Resurfacing one face of an ester cyclase: a binder design followed edit by edit

The surface covered here is a shallow, mostly nonpolar patch on an ester cyclase from Nitrososphaera sp., formed by two loops and parts of two helices. Methionine, leucine, proline and glycine dominate it, with a few charged residues at the edges. The binder is a 91-residue minibinder made of helices joined by loops. Every structure and every binding outcome described below was computed by a prediction model; none was measured.

Target sequence: MSSQFGPAVKRAIDAFNNPADRTGYFGLYDQNVVLHGFPAGLPPGIEGLKAFYAGLWKAFPDCRLELSNVVTQGDRVATMYTFRATHRGEFMGVPATGRRVEVTGMTILRFVGDRCVERWDVADMLSLMQQIGPK

Starting binder sequence: SPNPGAGLPSLLSLVPSGPGELDEIAAALPSEEAKRAHVERVRRALEELEAEGERELEEFIASKSPEEQRFWREVLDRQIRRARAFLEANQ

Predicted starting complex, target first:
């Protein structure tokens, strides 16, 4: 985390990992951030991001996010992440199962100054659904 | 568009999965223009899902147990029902 974006990313992840108030996470992003790999039914910009995470945090209220393999080139940060949580609320119509879940993904963030203006995300949603689905 | 969760159907890319989804999103938008744009995005996403999602689902679940098949069909059905209900209410 030795890039010029390291402090902003660290602040965002620390906020994401604060279950008492995660909303500081959104400070990483420009109001008009362009999102790729998020559900098509979301509004554009930061309102789409807020809507997505409101649902996620309701279903997984103890979630934590860990970044790894952080690479910076020019105005882009690429990283892998691991999402760990307990399934405590409805997700994709599946009632809470009480199961622990662990989901990996990758994301690329493009910055202008210290604000992310575009994000490409790939999360292992198949694995998540299998972890909360029938065994 | 769906991401490469190795054989995952497009169904997971249509609608946010949390409680209070589409209606809460619409209620939080700052203008009628933004609300209309959101309705149109949902409409297009539903059209895409209806065009390809059922075929992708059936291919994905063909080798799974009957219980797994029921689970995944209900996930798709719920996404379609939620999107349709939202669009009807926001003509």
């Amino acid at each position: 985390m030795s890039s010029q974006f390291g402090p902003a990313v660290k602040r965002a992840i620390d906020a994401f990992n604060n279950p008492a108030d995660r909303t500081g996470y959104f400070g990483l992003y420009d109001q008009n951030v362009v999102l790729h790999g998020f559900p098509a039914g979301l509004p554009p910009g930061i309102e789409g991001l807020k809507a997505f995470y409101a649902g996620l945090w309701k279903a997984f209220p103890d979630c934590r996010l860990e970044l790894s393999n952080v690479v910076t080139q020019g105005d882009r940060v690429a990283t892998m992440y691991t999402f760990r949580a307990t399934h405590r609320g409805e997700f994709m119509g599946v009632p809470a199962t009480g199961r622990r879940v662990e989901v990996t993904g990758m994301t690329i963030l493009r910055f202008v100054g210290d604000r992310c203006v575009e994000r490409w995300d790939v999360a292992d949603m198949l694995s998540l659904m299998q972890q909360i689905g029938p065994k | 568009s769906p991401n490469p969760g190795a054989g995952l159907p497009s169904l997971l890319s249509l609608v946010p999965s949390g409680p209070g989804e589409l209606d809460e999103i619409a209620a939080a938008l700052p203008s009628e223009e933004a609300k209309r744009a959101h309705v149109e995005r949902v409409r297009r996403a539903l059209e895409e899902l209806e065009a390809e999602g059922e075929r992708e689902l059936e291919e994905f679940i063909a080798s799974k147990s009957p219980e797994e098949q029921r689970f995944w069909r209900e996930v798709l059905d719920r996404q379609i029902r939620r999107a349709r209900a939202f669009l009807e209410a926001n003509q």

On the target, one loop runs from Phe38 to Pro44 and another from Glu90 to Pro95. The helices supply Ala51, Gly55 and Lys58 on one side and Met125, Leu126 and Met129 on the other, with Gly133 and Pro134 just beyond. In the starting model, the binder's Ile25 sat on Pro43 and Ala51, its Phe71 on Val94, Met129, Gly133 and Pro134, and its Arg82 formed a salt bridge with Glu90. In each trial, edits were made to the best design so far, called the parent.

Trial 1 tested leucine 11 to asparagine. On the target, this was a probable wash by prediction, and the parent stayed. Leu11, in the binder's first helix, had no steady target contact, and neither did Asn11. A polar side chain probably cost little there because the position does not face the target.

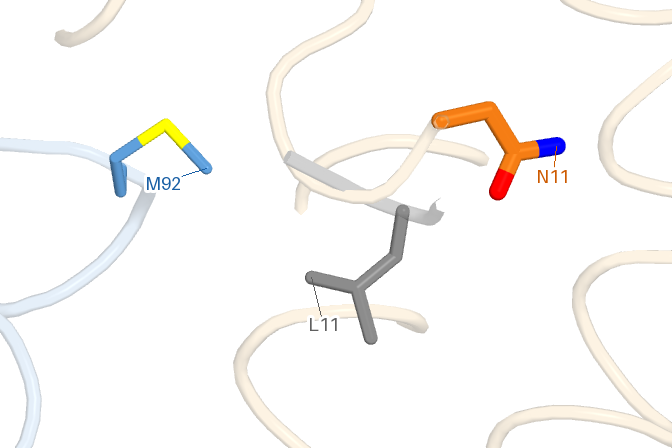
Leucine 11 to asparagine near the target's Met92, with the old side chain in gray, the new one in orange and the target's residues in blue. Only one of the repeated predictions is pictured each time, with dashes for its possible hydrogen bonds; the description keeps to bonds found in a majority of the models.

Trial 2 combined proline 4 to asparagine, leucine 11 to proline, isoleucine 25 to leucine and leucine 29 to phenylalanine. Following these edits, the modelled complex with the target was much less stable, and the parent stayed. Ile25 and Leu29 had both rested on the target's Pro43, but the variant gave no reliable pose from which to read new contacts. Proline tends to disrupt helices, so Pro11 is one suspect, though the trial cannot single it out.

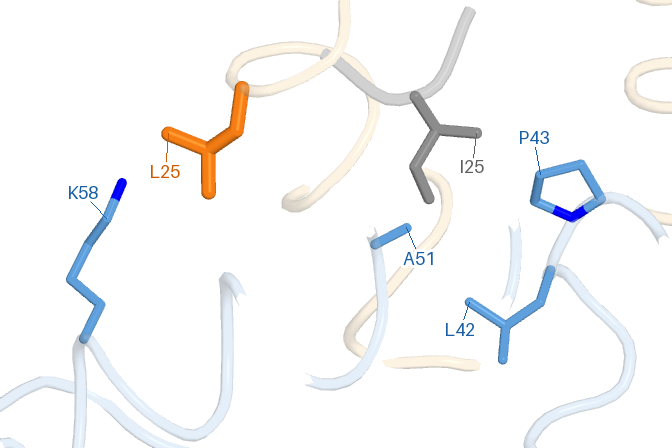
Isoleucine 25 to leucine, with the variant laid onto the earlier design's pose, near the target's Leu42, Pro43, Ala51 and Lys58.

Trial 3 tested proline 9 to valine. Note on this edit: predicted binding went up, and the variant became the parent. Pro9, in the first helix, had no steady target contact, whereas Val9 packed against Met125 and Leu126. A nonpolar side chain meeting nonpolar neighbors probably explains the gain. Elsewhere, the binder's Glu24 also gained a salt bridge with the target's Lys58.

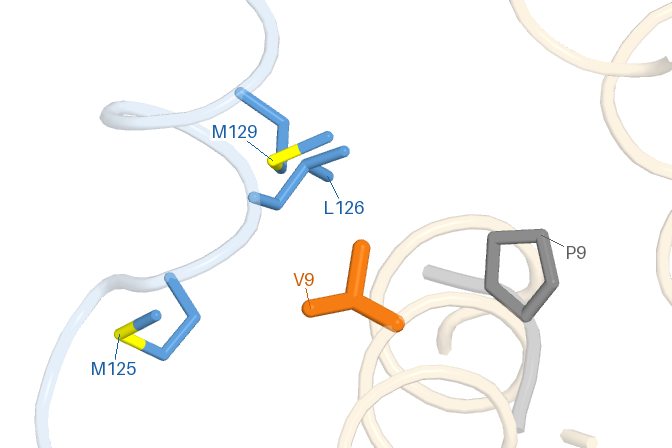
Proline 9 to valine, with the old binder laid onto the new pose, near the target's Met125, Leu126 and Met129.

Trial 4 combined glutamate 21 to lysine, isoleucine 25 to tyrosine, phenylalanine 71 to aspartate and arginine 78 to valine. On the target, this was a probable impairment, predicted to be large, so the parent stayed. Phe71 had packed on Val94, Gly133 and Pro134, and Arg78 had lain against Gly93 and hydrogen-bonded to its backbone. No dependable pose showed what replaced them. Asp71 would set a charge against a nonpolar surface, a likely but unproven contributor.

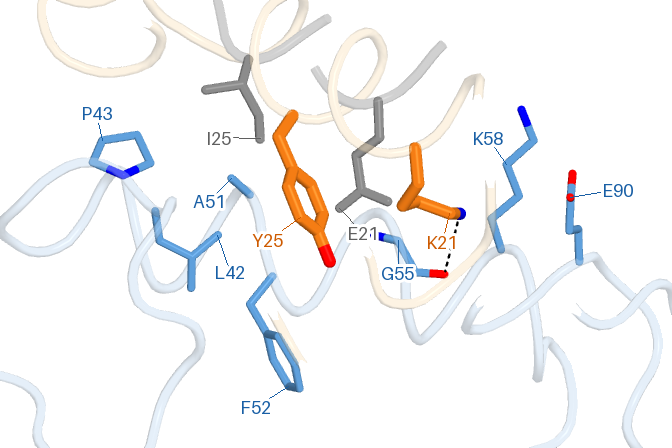
Isoleucine 25 to tyrosine and glutamate 21 to lysine near the target's Leu42, Pro43, Ala51, Phe52, Gly55, Lys58 and Glu90.

Trial 5 combined leucine 14 to phenylalanine, arginine 41 to lysine, glutamate 67 to aspartate and phenylalanine 71 to leucine. Following these edits, the predicted complex was much less stable, and the parent stayed. Phe14 kept its predecessor's contacts with Ala40 and Gly41, and Lys41 kept a hydrogen bond to the backbone of Leu42. Asp67, however, lost Pro134, and Leu71 held only Pro134. The binder also shifted in its pose. The smaller side chains at 67 and 71 may have left contacts unfilled, but the edits cannot be separated.

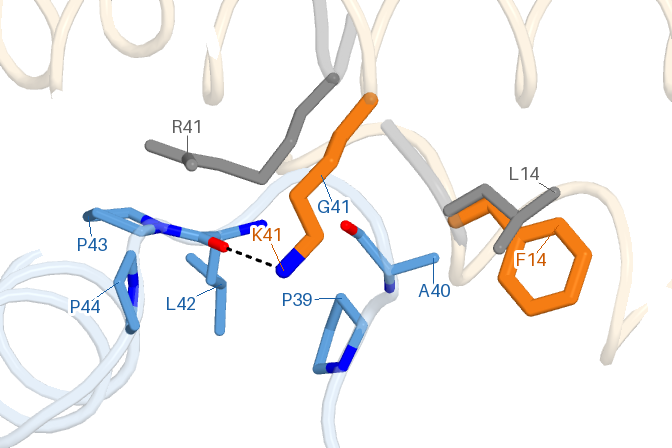
Arginine 41 to lysine and leucine 14 to phenylalanine near the target's Pro39, Ala40, Gly41, Leu42, Pro43 and Pro44.

Trial 6 combined isoleucine 25 to leucine with phenylalanine 71 to methionine. Note on this pair: predicted binding went down, and the parent stayed. Leu25 still packed on Pro43 and Ala51. Met71 kept Gly133 and Pro134 but lost Val94, which the neighboring Trp72 picked up while giving up Leu126. Methionine lacks phenylalanine's aromatic ring, which may have mattered, although the leucine edit was never tested alone.

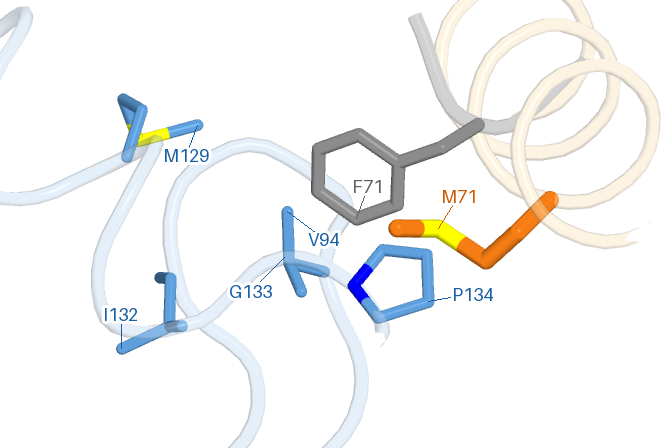
Phenylalanine 71 to methionine near the target's Val94, Met129, Ile132, Gly133 and Pro134.

Trial 7 combined isoleucine 25 to lysine with glutamate 68 to threonine. On the target, this was a probable impairment by prediction, and the parent stayed. Lys25 hydrogen-bonded to the backbone of Ala51 and packed on that residue, but lost Pro43. Thr68 still touched Pro134. The salt bridge from Glu24 to Lys58 also disappeared. Lysine's charge probably suits this nonpolar spot poorly, even with a hydrogen bond in return.

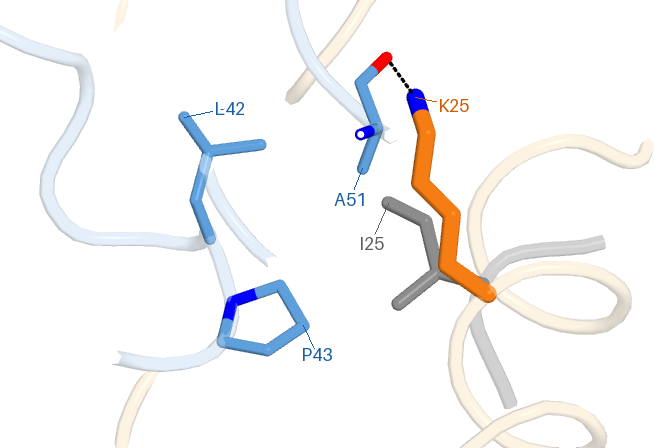
Isoleucine 25 to lysine near the target's Leu42, Pro43 and Ala51.

Trial 8 combined glycine 5 to phenylalanine with glutamate 21 to alanine. Following these edits, the modelled complex was much less stable, and the parent stayed. Phe5 gained packing on Leu126, but Val9 lost its own contact there. Ala21 lost the faint contact Glu21 had made with Ala51 and Gly55, and Glu24 again lost Lys58. The bulky Phe5 may simply have taken Val9's place; the contacts do not account for so large a drop.

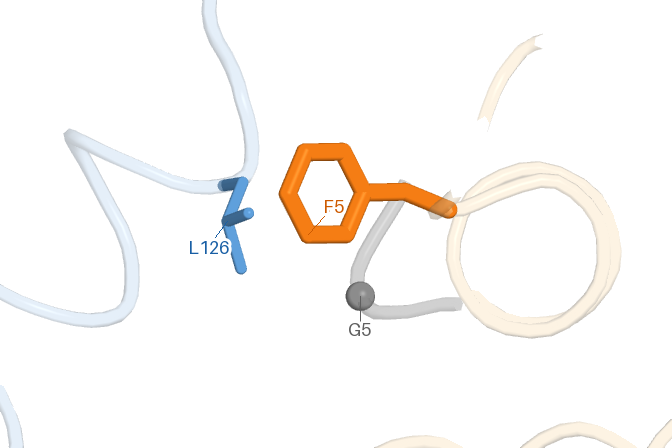
Glycine 5 to phenylalanine near the target's Leu126.

Trial 9 combined valine 9 to aspartate with glutamate 21 to tyrosine. Note on this pair: predicted binding went down, and the parent stayed. Tyr21 gained a hydrogen bond to the backbone of Ala51 and packing on Gly55. Asp9, by contrast, lost both Met125 and Leu126. A charged side chain is a poor substitute for valine beside such residues, which probably outweighed the gains at 21.

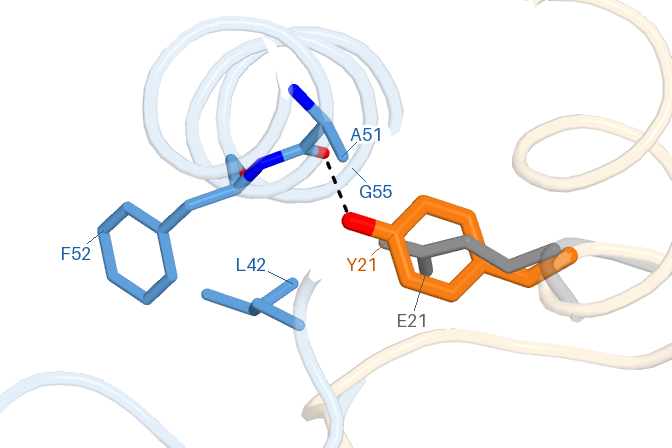
Glutamate 21 to tyrosine near the target's Leu42, Ala51, Phe52 and Gly55.

Trial 10 combined glutamate 24 to aspartate with histidine 38 to tyrosine. On the target, this was a probable improvement by prediction, and the variant became the parent. Asp24 lost the salt bridge with Lys58. His38 had only grazed Gly41, while Tyr38 packed on Leu42 and Pro43. Tyrosine's larger aromatic ring probably helped by covering more nonpolar surface, though the edits were not separated.

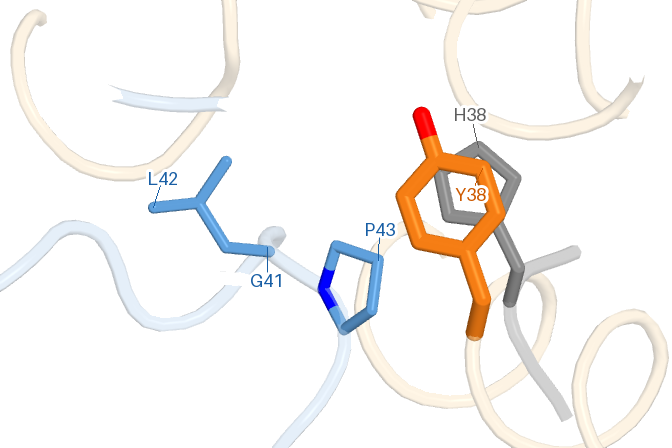
Histidine 38 to tyrosine near the target's Gly41, Leu42 and Pro43.

Trial 11 combined leucine 14 to glutamine, valine 15 to isoleucine, glutamate 21 to leucine and glutamine 79 to isoleucine. Following these edits, the predicted complex was more stable, and the variant became the parent. Gln14 kept the backbone-to-backbone hydrogen bond with Gly41, while its side chain packed on Ala40 and bonded to that residue's backbone. Leu21 packed on Gly55 and Ile79 on Met92; Ile15 made no steady contact. Added nonpolar contact at 21 and 79 may have contributed, but credit cannot be divided.

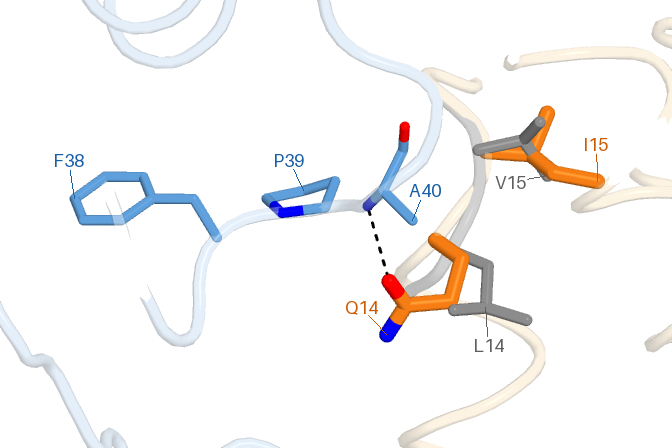
Leucine 14 to glutamine and valine 15 to isoleucine near the target's Phe38, Pro39 and Ala40.

Trial 12 tested serine 17 to histidine. Note on this edit: predicted binding went down sharply, and the parent stayed. Ser17, in a loop, had packed on Met92 and hydrogen-bonded to its backbone. His17 kept the packing but lost the bond. Histidine is much larger than serine and may not fit as neatly.

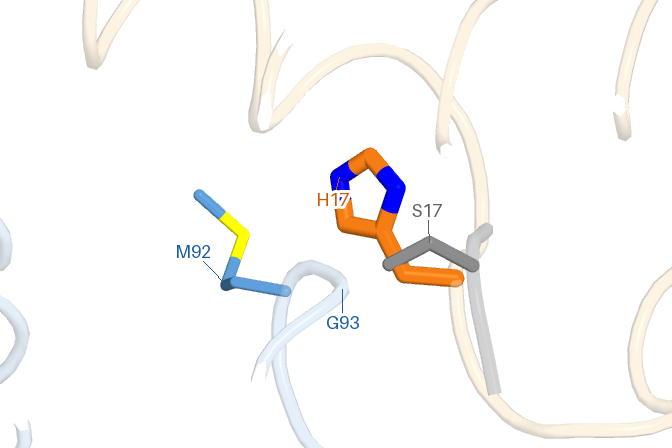
Serine 17 to histidine near the target's Met92 and Gly93.

Trial 13 combined proline 16 to asparagine, tyrosine 38 to arginine, glutamate 68 to lysine and arginine 82 to glutamine. On the target, this was a probable impairment, predicted to be large, and the parent stayed. Asn16 lost Gly41 and Leu42, and Arg38 exchanged Pro43 for contacts with Gly41. Lys68 still met Pro134. Gln82 is uncharged, so it could offer Glu90 a hydrogen bond but no salt bridge. The pose moved as well, and no single edit can be blamed.

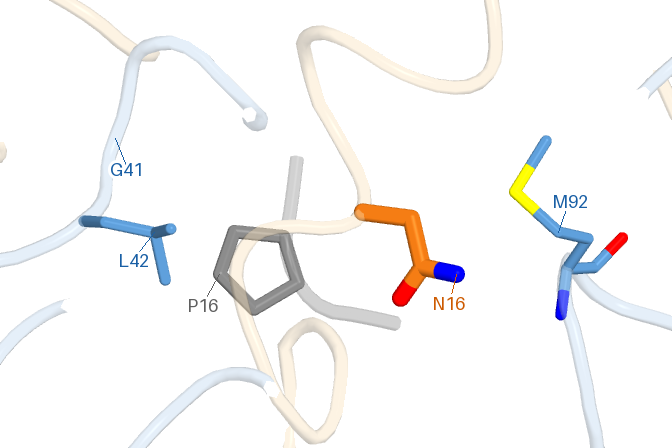
Proline 16 to asparagine near the target's Gly41, Leu42 and Met92.

Trial 14 tested leucine 12 to lysine. Following this edit, the modelled complex was much less stable, and the parent stayed. Leu12 had only brushed Met92, and Lys12 only brushed Ala40. Nearby, Ser13 lost Met92 and Gln14 lost its side-chain contacts with Ala40. Lysine's charge is probably unwelcome in this nonpolar setting, but the direct contacts alone do not explain the size of the loss.

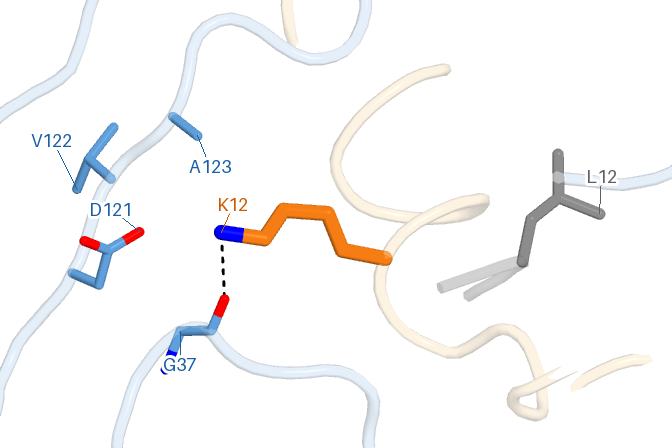
Leucine 12 to lysine, with the old binder laid onto the new pose, near the target's Gly37, Asp121, Val122 and Ala123.

Trial 15 combined proline 19 to arginine, arginine 41 to isoleucine, arginine 78 to lysine and arginine 82 to tyrosine. Note on this set: predicted binding went down sharply, and the parent stayed. Arg78 and Arg82 had both formed salt bridges with Glu90, and Arg41 had packed on Gly41 and Pro44. The variant had no trustworthy pose. Tyr82 carries no positive charge to pair with Glu90, one plausible cost among several.

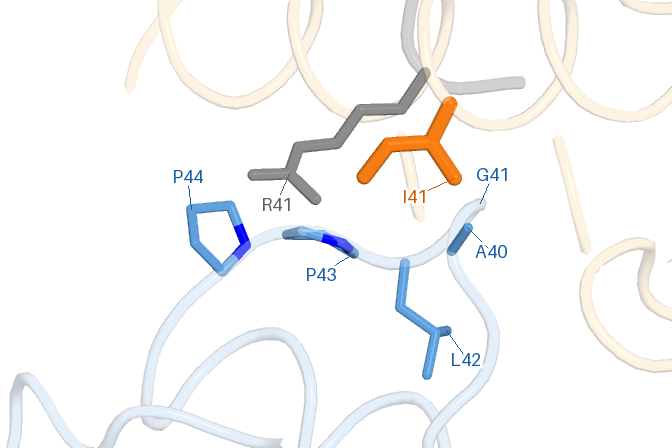
Arginine 41 to isoleucine, with the variant laid onto the earlier design's pose, near the target's Ala40, Gly41, Leu42, Pro43 and Pro44.

Trial 16 combined glutamine 14 to histidine with leucine 21 to valine. On the target, this was a probable impairment, predicted to be large, and the parent stayed. His14 reproduced every contact of Gln14 with Ala40 and Gly41. Val21 lost Gly55, perhaps because it is shorter than leucine. That one loss hardly explains the outcome.

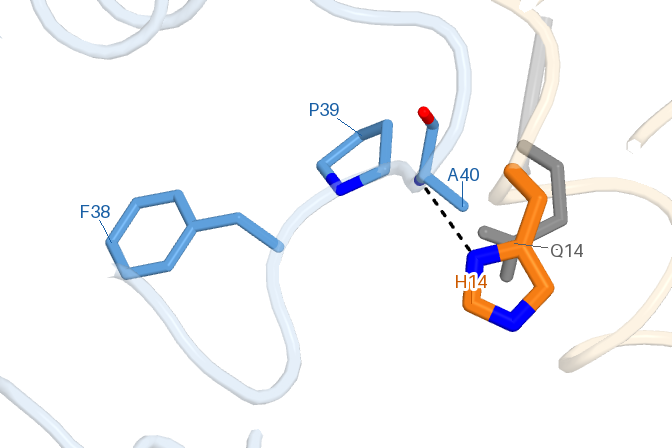
Glutamine 14 to histidine near the target's Phe38, Pro39 and Ala40.

Trial 17 tested arginine 82 to lysine. Following this edit, the predicted complex was equally stable, and the parent stayed. Lys82 kept the salt bridge with Glu90, as expected when one positive charge replaces another. Ser17 lost its bond to Met92, while Arg41 traded packing on Gly41 and Pro44 for a hydrogen bond to the backbone of Ala40.

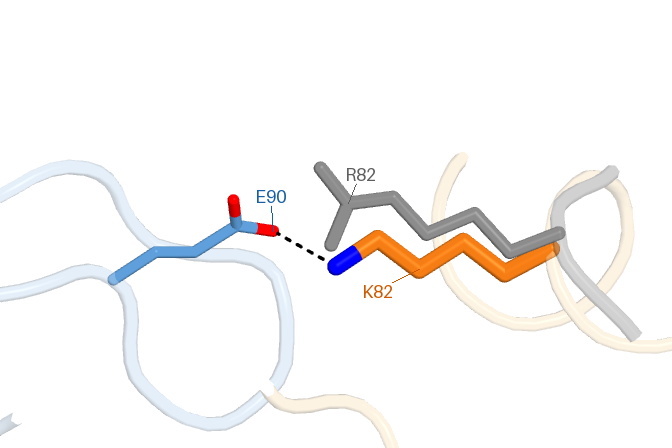
Arginine 82 to lysine near the target's Glu90.

Trial 18 combined proline 4 to leucine, glutamine 14 to leucine, phenylalanine 71 to tryptophan and arginine 82 to serine. Note on this set: predicted binding went down, and the parent stayed. Trp71 kept Phe71's contacts and added Met129. Leu14 kept backbone hydrogen bonding but lost the side-chain bond to Ala40, and Leu4 made no steady contact. Ser82 lost Glu90 altogether, being short and uncharged, which may have outweighed the gain at 71.

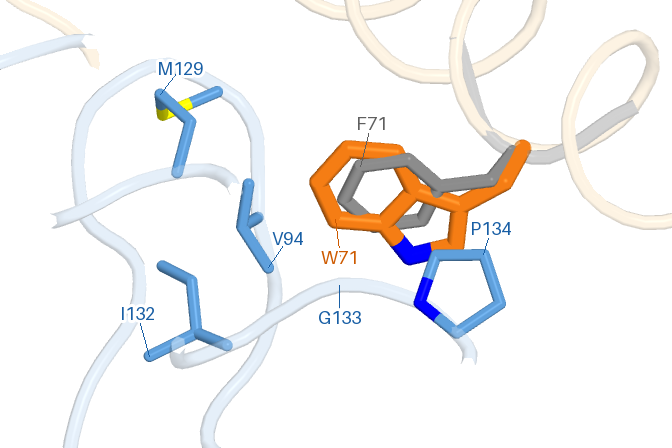
Phenylalanine 71 to tryptophan near the target's Val94, Met129, Ile132, Gly133 and Pro134.

The best design overall was the one from trial 11, predicted to bind far better than the starting binder. It carries valine 9, glutamine 14, isoleucine 15, leucine 21, aspartate 24, tyrosine 38 and isoleucine 79.

Final binder sequence: SPNPGAGLVSLLSQIPSGPGLLDDIAAALPSEEAKRAYVERVRRALEELEAEGERELEEFIASKSPEEQRFWREVLDRIIRRARAFLEANQ

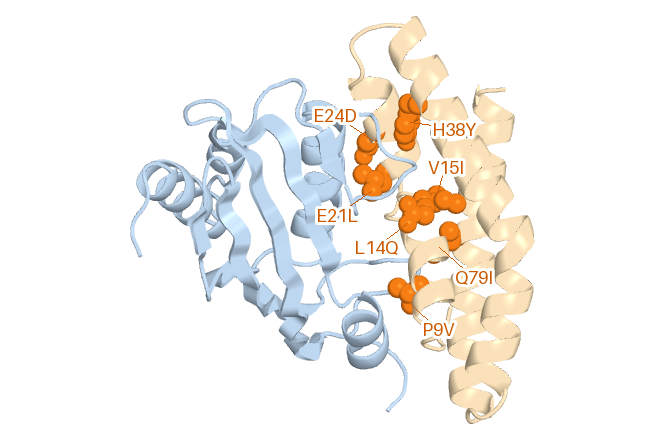
The whole final complex, with the target in pale blue, the binder in pale orange and the side chains that differ from the start shown as orange spheres.

What this target wants, as far as the predictions go, is nonpolar side chains across the middle and positive charge at one edge. The clearest evidence comes from edits tested alone. Position 9 favors valine, against Met125 and Leu126. Position 12 favors leucine over lysine, and position 17 favors a small serine over histidine, beside Met92. Position 82 accepts arginine or lysine, either of which can pair with Glu90; glutamine, tyrosine and serine appeared there only in losing combinations.

Other preferences are less certain because edits came together. Isoleucine 25, against Pro43 and Ala51, and phenylalanine 71, against Val94, Gly133 and Pro134, were never replaced in a variant that improved. Tyrosine 38 and leucine 21 arrived in improved combinations, as did glutamine 14, although histidine 14 showed that keeping the same contacts does not guarantee the same outcome. Arginines 41 and 78 also look worth keeping.

The predictions advise against placing charge on the nonpolar patch, bulk at position 17, or proline within the first helix at position 11, the last on weaker evidence. They also caution against judging an edit by one new contact: phenylalanine 5, tyrosine 21 and tryptophan 71 each gained contacts in variants that were predicted to bind worse.